# Tuning a minibinder against a HigA antitoxin

The target is a HigA family addiction module antitoxin from Thalassobaculum sp.

Target sequence: MVVTLSSSVEVPTDRNRHPGEVLADELAALGMSVAALARASGIPSTYLAEIVASRRPVTPEIALRLADSVGPSARFWLSLQASHDRAAHHHAIRPRDRRAG

Starting binder: MMTMKDLLDKIEKKLKGEEQKAIKKLKKQMEEEGEDDYEDLVESALQDLKYKGLEDEFEELSEEYEKLQ

A model of the two together, with the target as the first chain:
């Protein structure tokens, strides 16, 4: 098998990541399955799987439950979500304002 | 002049159940810490309106959010 990567360089991780990617990394570091997190947090495992896959946002309720189960705080999770949304411009931060004035 | 906290209060009143309770808890935490940067929480609460099918409320309150920027 031929590998096109010939050097090992650590990729910086301080970019605005999807909250789901951060959650997946935390679960891996803890050796914890989505099912175990579902039990600890009270969040259904299918709901968590969708968050991990970045198909569902972290809401205030979910942020509190994550903080209680895996930490560090609800504001941490909400910050990640808001930063990702701003970078992607998926938010309705720009309402229809053709009638501004 | 409306503040970001005032806008959060409006969004909270439109939500119910666990979503409303979560916003109340987070507001209390922020007040206890003297934090006044509600922007991230407001953005998340607006998305809750949308996910709950409250599209008119979402659009109206999103306009108010943009005016506070």
């Amino acid at each position: 098998m031929v590998v096109t990567l010939s050097s090992s360089v650590e990729v910086p991780t301080d970019r605005n990541r999807h909250p789901g990617e951060v959650l997946a990394d935390e679960l891996a570091a803890l050796g914890m399955s989505v099912a175990a997190l579902a039990r600890a947090s009270g969040i259904p495992s299918t709901y968590l799987a969708e968050i991990v896959a970045s198909r569902r946002p972290v809401t205030p309720e979910i942020a509190l439950r994550l903080a209680d189960s895996v930490g560090p705080s609800a504001r941490f999770w909400l910050s990640l979500q808001a930063s990702h949304d701003r970078a992607a411009h998926h938010h309705a931060i720009r309402p229809r304002d053709r009638r501004a004035g | 002049m409306m503040t970001m906290k005032d806008l959060l209060d409006k969004i909270e009143k439109k939500l119910k159940g666990e979503e409303q309770k979560a916003i109340k808890k987070l507001k209390k935490q922020m007040e206890e810490e003297g934090e006044d940067d509600y922007e991230d929480l407001v953005e998340s609460a607006l998305q809750d309106l949308k996910y709950k099918g409250l599209e008119d409320e979402f659009e109206e309150l999103s306009e108010e959010y943009e005016k506070l920027q």

Every structure and effect here comes from computer prediction, with no experimental confirmation.

## L26Q/M30I

Judged against the starting design, L26Q/M30I confers far weaker predicted binding. In the binder's second helix, Leu26 originally rests against the target's Pro60 and Leu64, and Met30 against its Arg75. The mutant cannot be placed reliably, but a polar glutamine plausibly suits that greasy patch poorly.

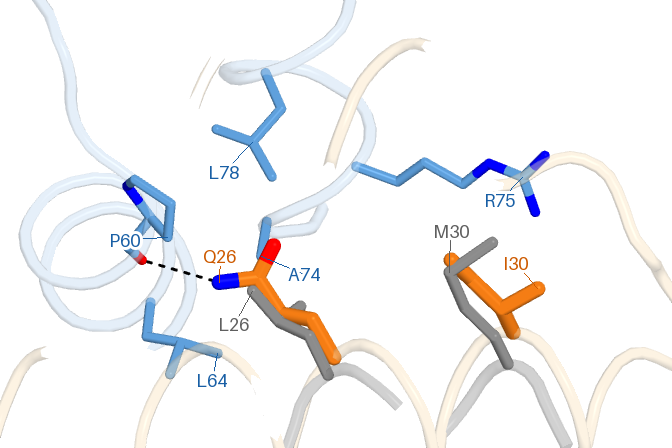
L26Q/M30I near Pro60, Leu64 and Arg75, with old side chains gray, new ones orange and target residues blue. These views use one predicted model apiece and draw its polar contacts as dashes; the text goes by what most predictions agree on, which may be fewer bonds.

## Q47R/Y51L

Introduced into the binder, Q47R/Y51L improves predicted affinity. Neither original residue, both in helix 3, keeps steady contact with the target. Arg47 now lies along the target's Pro57 and forms a salt bridge with its Asp85, while Leu51 only grazes its Thr59. Arginine's long stem and charged tip offer the likelier explanation. This mutant becomes the current lead.

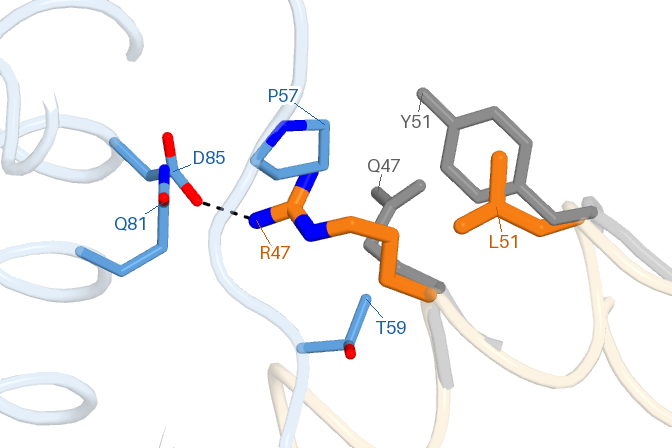
Q47R/Y51L beside target Pro57, Thr59 and Asp85.

## D40P/D48E

Here is the prediction for D40P/D48E: binding is sharply down. The binder's Asp40, early in helix 3, hydrogen-bonds to target Ser79 and pairs with target Arg86. Proline gives up both for contact with the target's Leu78 and Ser79. Glu48 presses closer than aspartate to target Thr59 and Pro60. Lost polar bonds or a poorly placed charge could be responsible.

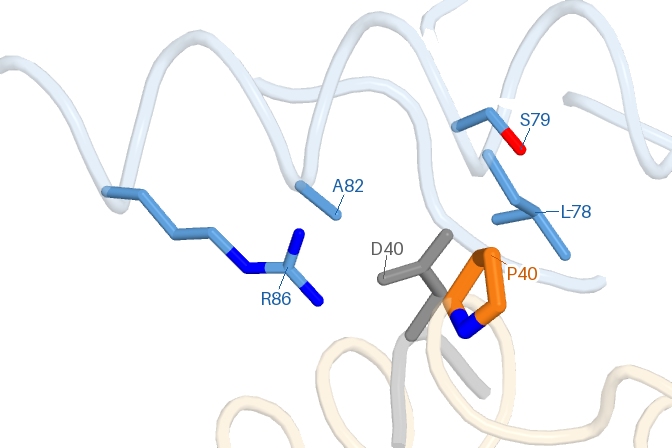
D40P against target Leu78, Ser79, Ala82 and Arg86.

## E18I/E33G/R47K

Relative to the current lead, E18I/E33G/R47K makes the modelled interaction weaker. The binder's Ile18 removes a negative charge near target Glu61, and Lys47 keeps arginine's contacts with target Pro57 and Asp85. Gly33, however, loses a salt bridge to target Arg75 and may loosen helix 2, making it a reasonable suspect.

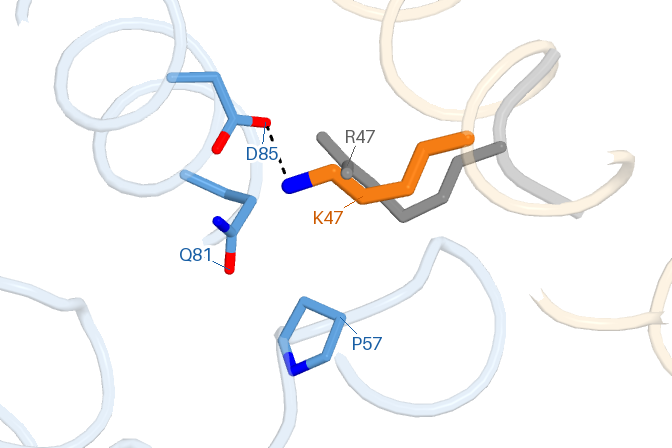
R47K near target Pro57 and Asp85.

## I23M/Q29R/R47L

I23M/Q29R/R47L confers greatly diminished predicted binding. The binder's Met23 keeps isoleucine's contact with target Pro60, and Arg29 gains a salt bridge to target Asp68. Leu47 still meets target Pro57 but cannot pair with Asp85, and the binder's Ala22 slips off target Pro60. The new salt bridge apparently does not cover these losses.

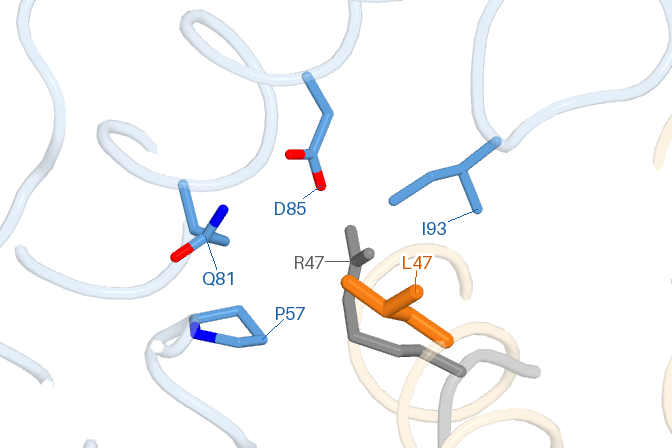
R47L near target Pro57 and Asp85.

## E18R/L41R

With E18R/L41R in the binder, predicted affinity is severely compromised, and no dependable bound structure emerges. Arginine at binder position 18 might seem a natural partner for target Glu61. The other substitution, though, puts a charge where the binder's Leu41 lies against target Pro60, which could disrupt that nonpolar contact.

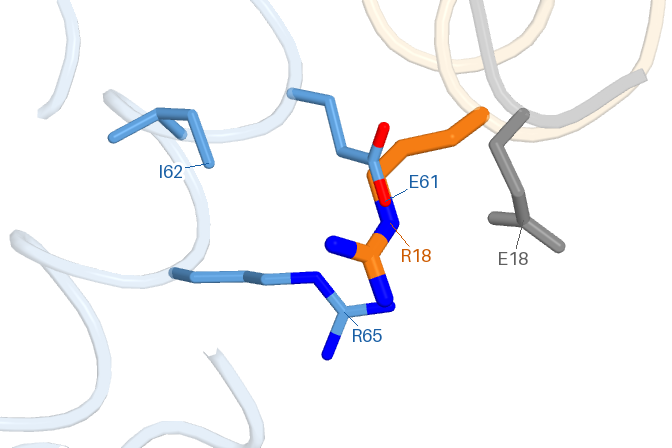
E18R, laid onto the current lead's pose, near target Glu61 and Arg65.

## L26M/E33W/E39A

The call for L26M/E33W/E39A is that predicted binding is far down. The binder's Met26 leaves target Pro60, keeps Leu64 and reaches Ala74 and Leu78. Trp33 leans on target Arg75 without glutamate's salt bridge, and Ala39 abandons the bridge to target Arg86. Removing acidic partners from both arginines probably costs more than the new packing returns.

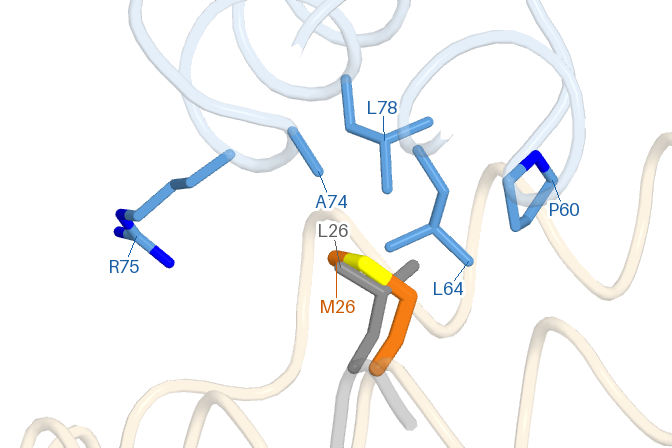
L26M among target Pro60, Leu64, Ala74 and Leu78.

## D40P/E43M/S44A

Relative to the current lead, D40P/E43M/S44A makes the predicted interaction stronger. Binder positions 40 and 43 both surrender salt bridges to target Arg86, though Glu39 keeps its own. In exchange, Pro40 sits against the target's Leu78, Ser79 and Ala82, and Met43 stretches across its Ala82, Asp85 and Arg86. Ala44 retains serine's contact with target Pro60 without a hydroxyl to bury.

Helix 3 now offers a more nonpolar face, which seems to suit this surface. D40P also appeared in a much poorer mutant, so its companions matter. All three substitutions carry forward in the new lead.

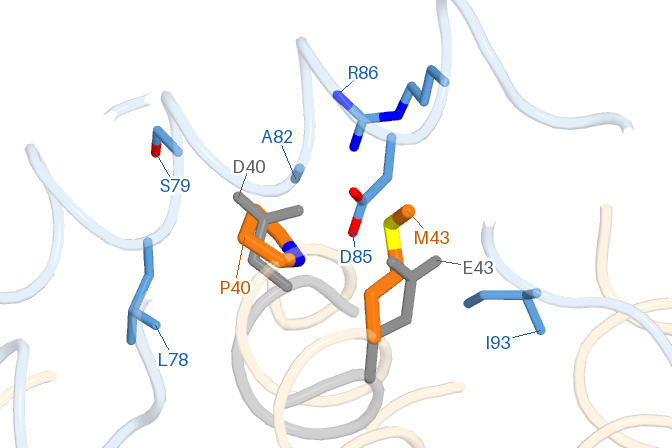
D40P and E43M against target Leu78, Ser79, Ala82, Asp85 and Arg86.

## E12A/K14A

Judged against the new lead, E12A/K14A confers diminished predicted binding. These helix 1 positions make no steady target contact before or after. The binder's Glu33 loses its salt bridge to target Arg75, but the contacts do not reveal why such remote changes would do that.

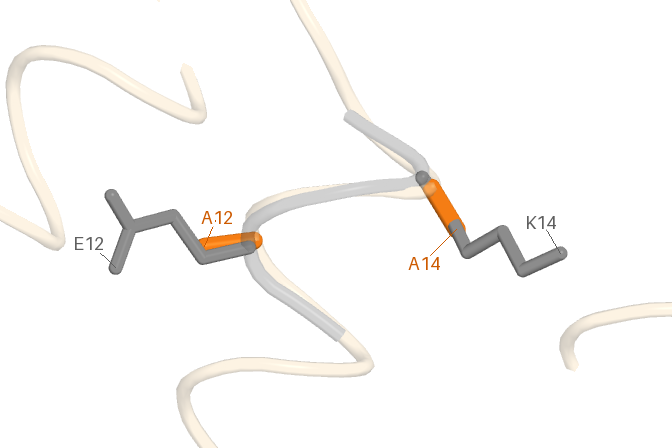
E12A/K14A, with no target residue close enough to draw.

## M4Q/E39S/D48E

M4Q/E39S/D48E gives a compromised affinity in the prediction. Binder position 4 stays clear of the target, while Glu48 again moves up against target Thr59 and Pro60. Ser39 replaces the salt bridge to target Arg86 with a hydrogen bond, perhaps a poor trade now that binder positions 40 and 43 are uncharged.

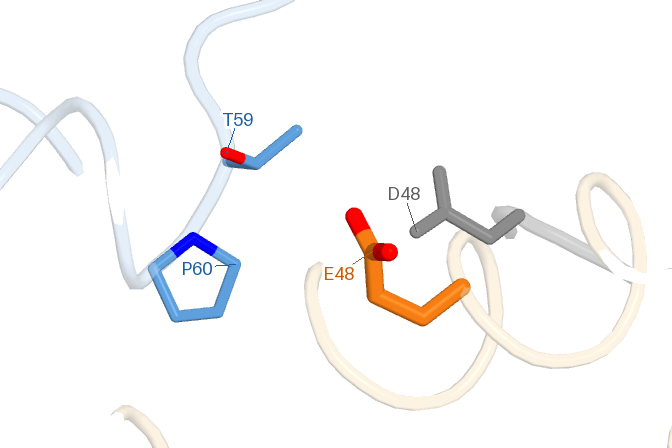
D48E beside target Thr59 and Pro60.

## E33K/L41A/R47E

For E33K/L41A/R47E, computed binding is steeply down. The binder's Lys33 loses the bridge to target Arg75, Ala41 no longer reaches target Pro60, and Glu47 lets go of target Pro57 and Asp85. The whole binder shifts, bringing its Asp37 to target Arg75 and pulling its Leu26 off Pro60. Reversing two paired charges while shrinking a hydrophobic contact likely explains the movement.

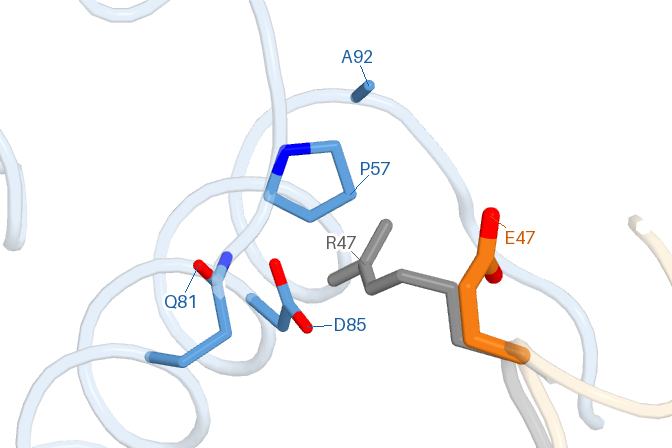
R47E near target Pro57 and Asp85.

## E18P/M43Y/D48E

Compared with the current lead, E18P/M43Y/D48E makes the modelled interaction much weaker. The binder's Pro18 only brushes target Glu61, and Glu48 meets target Thr59. Tyr43 hydrogen-bonds to target Asp85 and reaches Ile93, but leaves Arg86, while the binder's Pro40 loses target Ala82. The rigid ring may fit less well than flexible methionine.

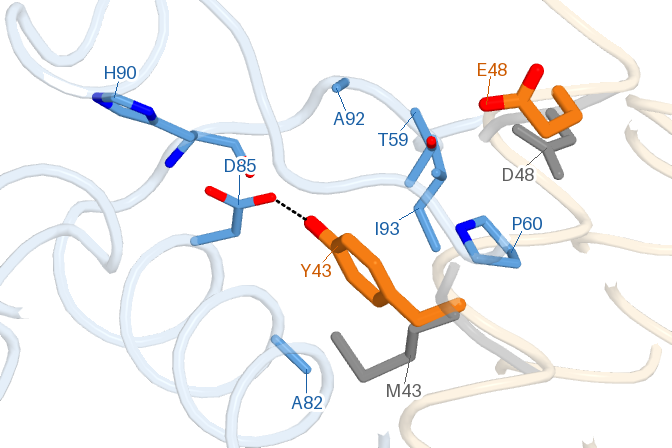
M43Y and D48E near target Thr59, Pro60, Ala82, Asp85 and Ile93.

## P40R/A44I/F58W

P40R/A44I/F58W confers much poorer predicted binding. In the current lead, Pro40 nestles against the target's Leu78, Ser79 and Ala82, Ala44 against its Pro60, and Phe58 of helix 4 against its Ile93. All three replacements are bulkier, so crowding is plausible, but the mutant's placement is too uncertain to tell.

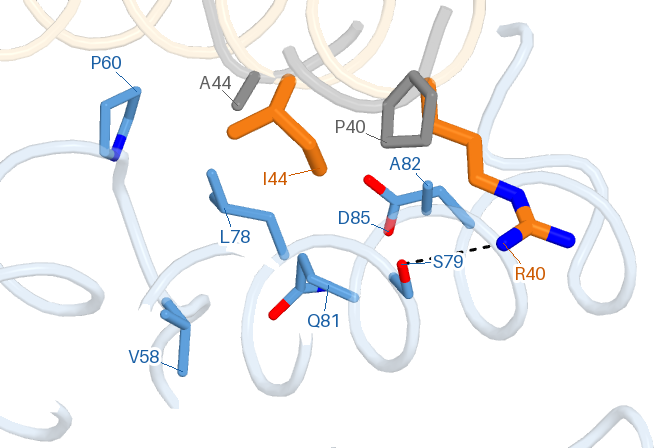
A44I and P40R near target Pro60, Leu78, Ser79 and Ala82.

## L46R/F58Y

Introduced into the binder, L46R/F58Y lowers expected affinity. Position 46 has no steady target contact as either residue, while Tyr58 loses phenylalanine's contact with target Ile93. The added hydroxyl may be unwelcome there, or Arg46 may disturb the binder's own packing.

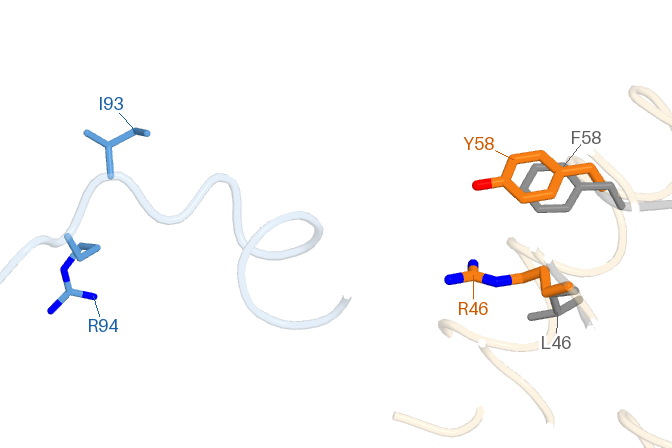
F58Y and L46R near target Ile93 and Arg94.

## M30Y/E31S/D48E

Here is the call for M30Y/E31S/D48E: predicted binding is about flat. The binder's Tyr30 contacts target Arg75 more fully than methionine, Ser31 stays out of the interface, and Glu48 meets target Pro60 as Leu41 loses it. Gains and losses may cancel, so D48E need not accompany a decline. The current lead stays.

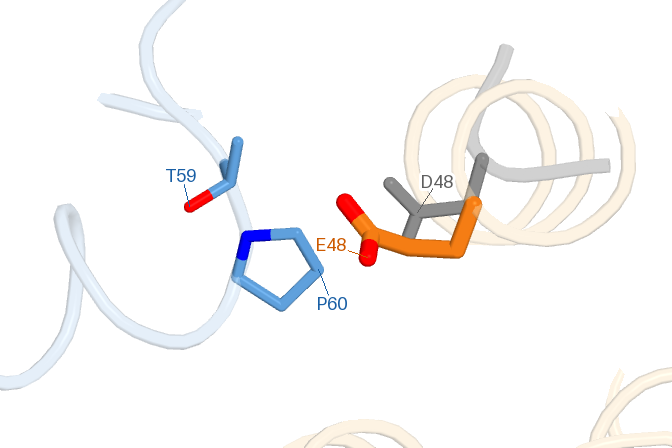
D48E next to target Thr59 and Pro60.

## A22F/E39G/E59W

Relative to the current lead, A22F/E39G/E59W weakens the predicted interaction. The binder's Phe22 adds target Leu64 to alanine's contacts with Pro60 and Glu61, but its Leu41 comes off Pro60. Trp59 merely skims the target's Ala92 and Arg94. Gly39 forfeits the bridge to target Arg86, a loss shared by every mutant at this position.

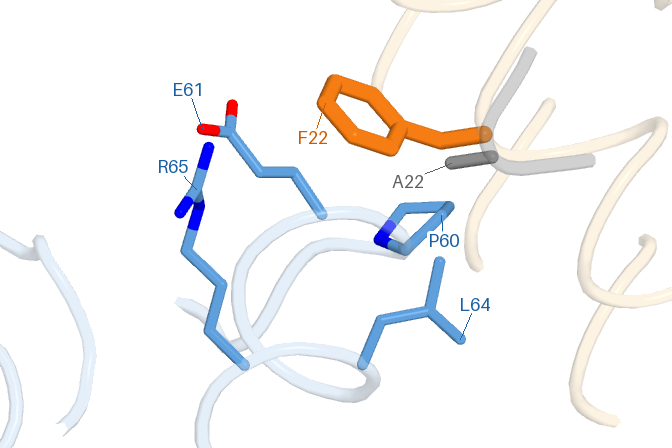
A22F near target Pro60, Glu61 and Leu64.

## Q29E/M43Y

Judged against the current lead, Q29E/M43Y confers far weaker predicted binding. Binder position 29 only grazes target Leu64 either way. Tyr43 again bonds to target Asp85 and leaves Arg86, and Pro40 again loses target Ala82. New contacts from the binder's Leu46 and Tyr65 to target Ile93, and from Arg47 to the backbone of target Val58, do not rescue it. The repetition casts suspicion on tyrosine, though it is never tested alone.

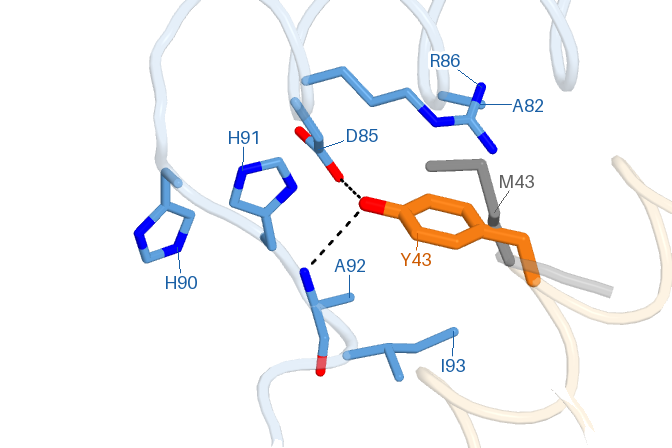
M43Y among target Ala82, Asp85, Arg86 and Ile93.

## The best design

The best design carries D40P/E43M/S44A/Q47R/Y51L, all in helix 3. It is predicted to bind far better than the start, with a confidently modelled interface.

Final binder: MMTMKDLLDKIEKKLKGEEQKAIKKLKKQMEEEGEDDYEPLVMAALRDLKLKGLEDEFEELSEEYEKLQ

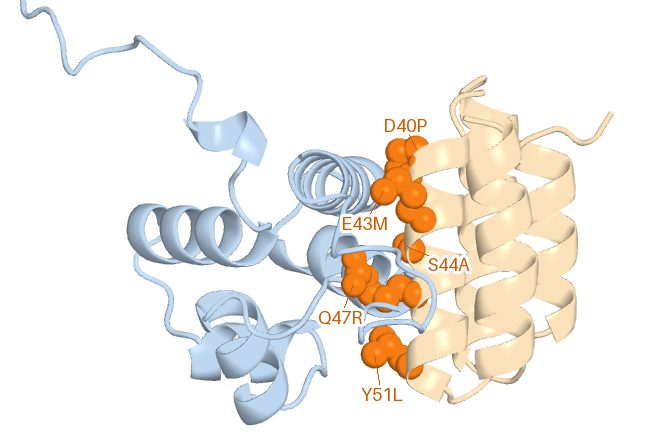
The final complex, with the target pale blue, the binder pale orange and the changed side chains as orange spheres.

## What this target wants

The predictions favor a nonpolar center covering the target's Pro60, Leu64, Leu78 and Ala82. The binder supplies it with Ala22, Ile23, Leu26 and Leu41, compact Pro40 and Ala44, and flexible Met43. Phe58 adds a hydrophobic contact with target Ile93.

Around that center, they favor matched charges: arginine at binder position 47 for target Asp85 and neighboring Pro57, glutamate at 33 for target Arg75, and glutamate at 39 for target Arg86.

They disfavor mutants that remove those charges, put polar or charged residues at binder positions 26 and 41, or add bulk at 22, 40, 43 and 44. Because substitutions always come in groups, these preferences are inferences, and extra contacts alone do not guarantee stronger predicted binding.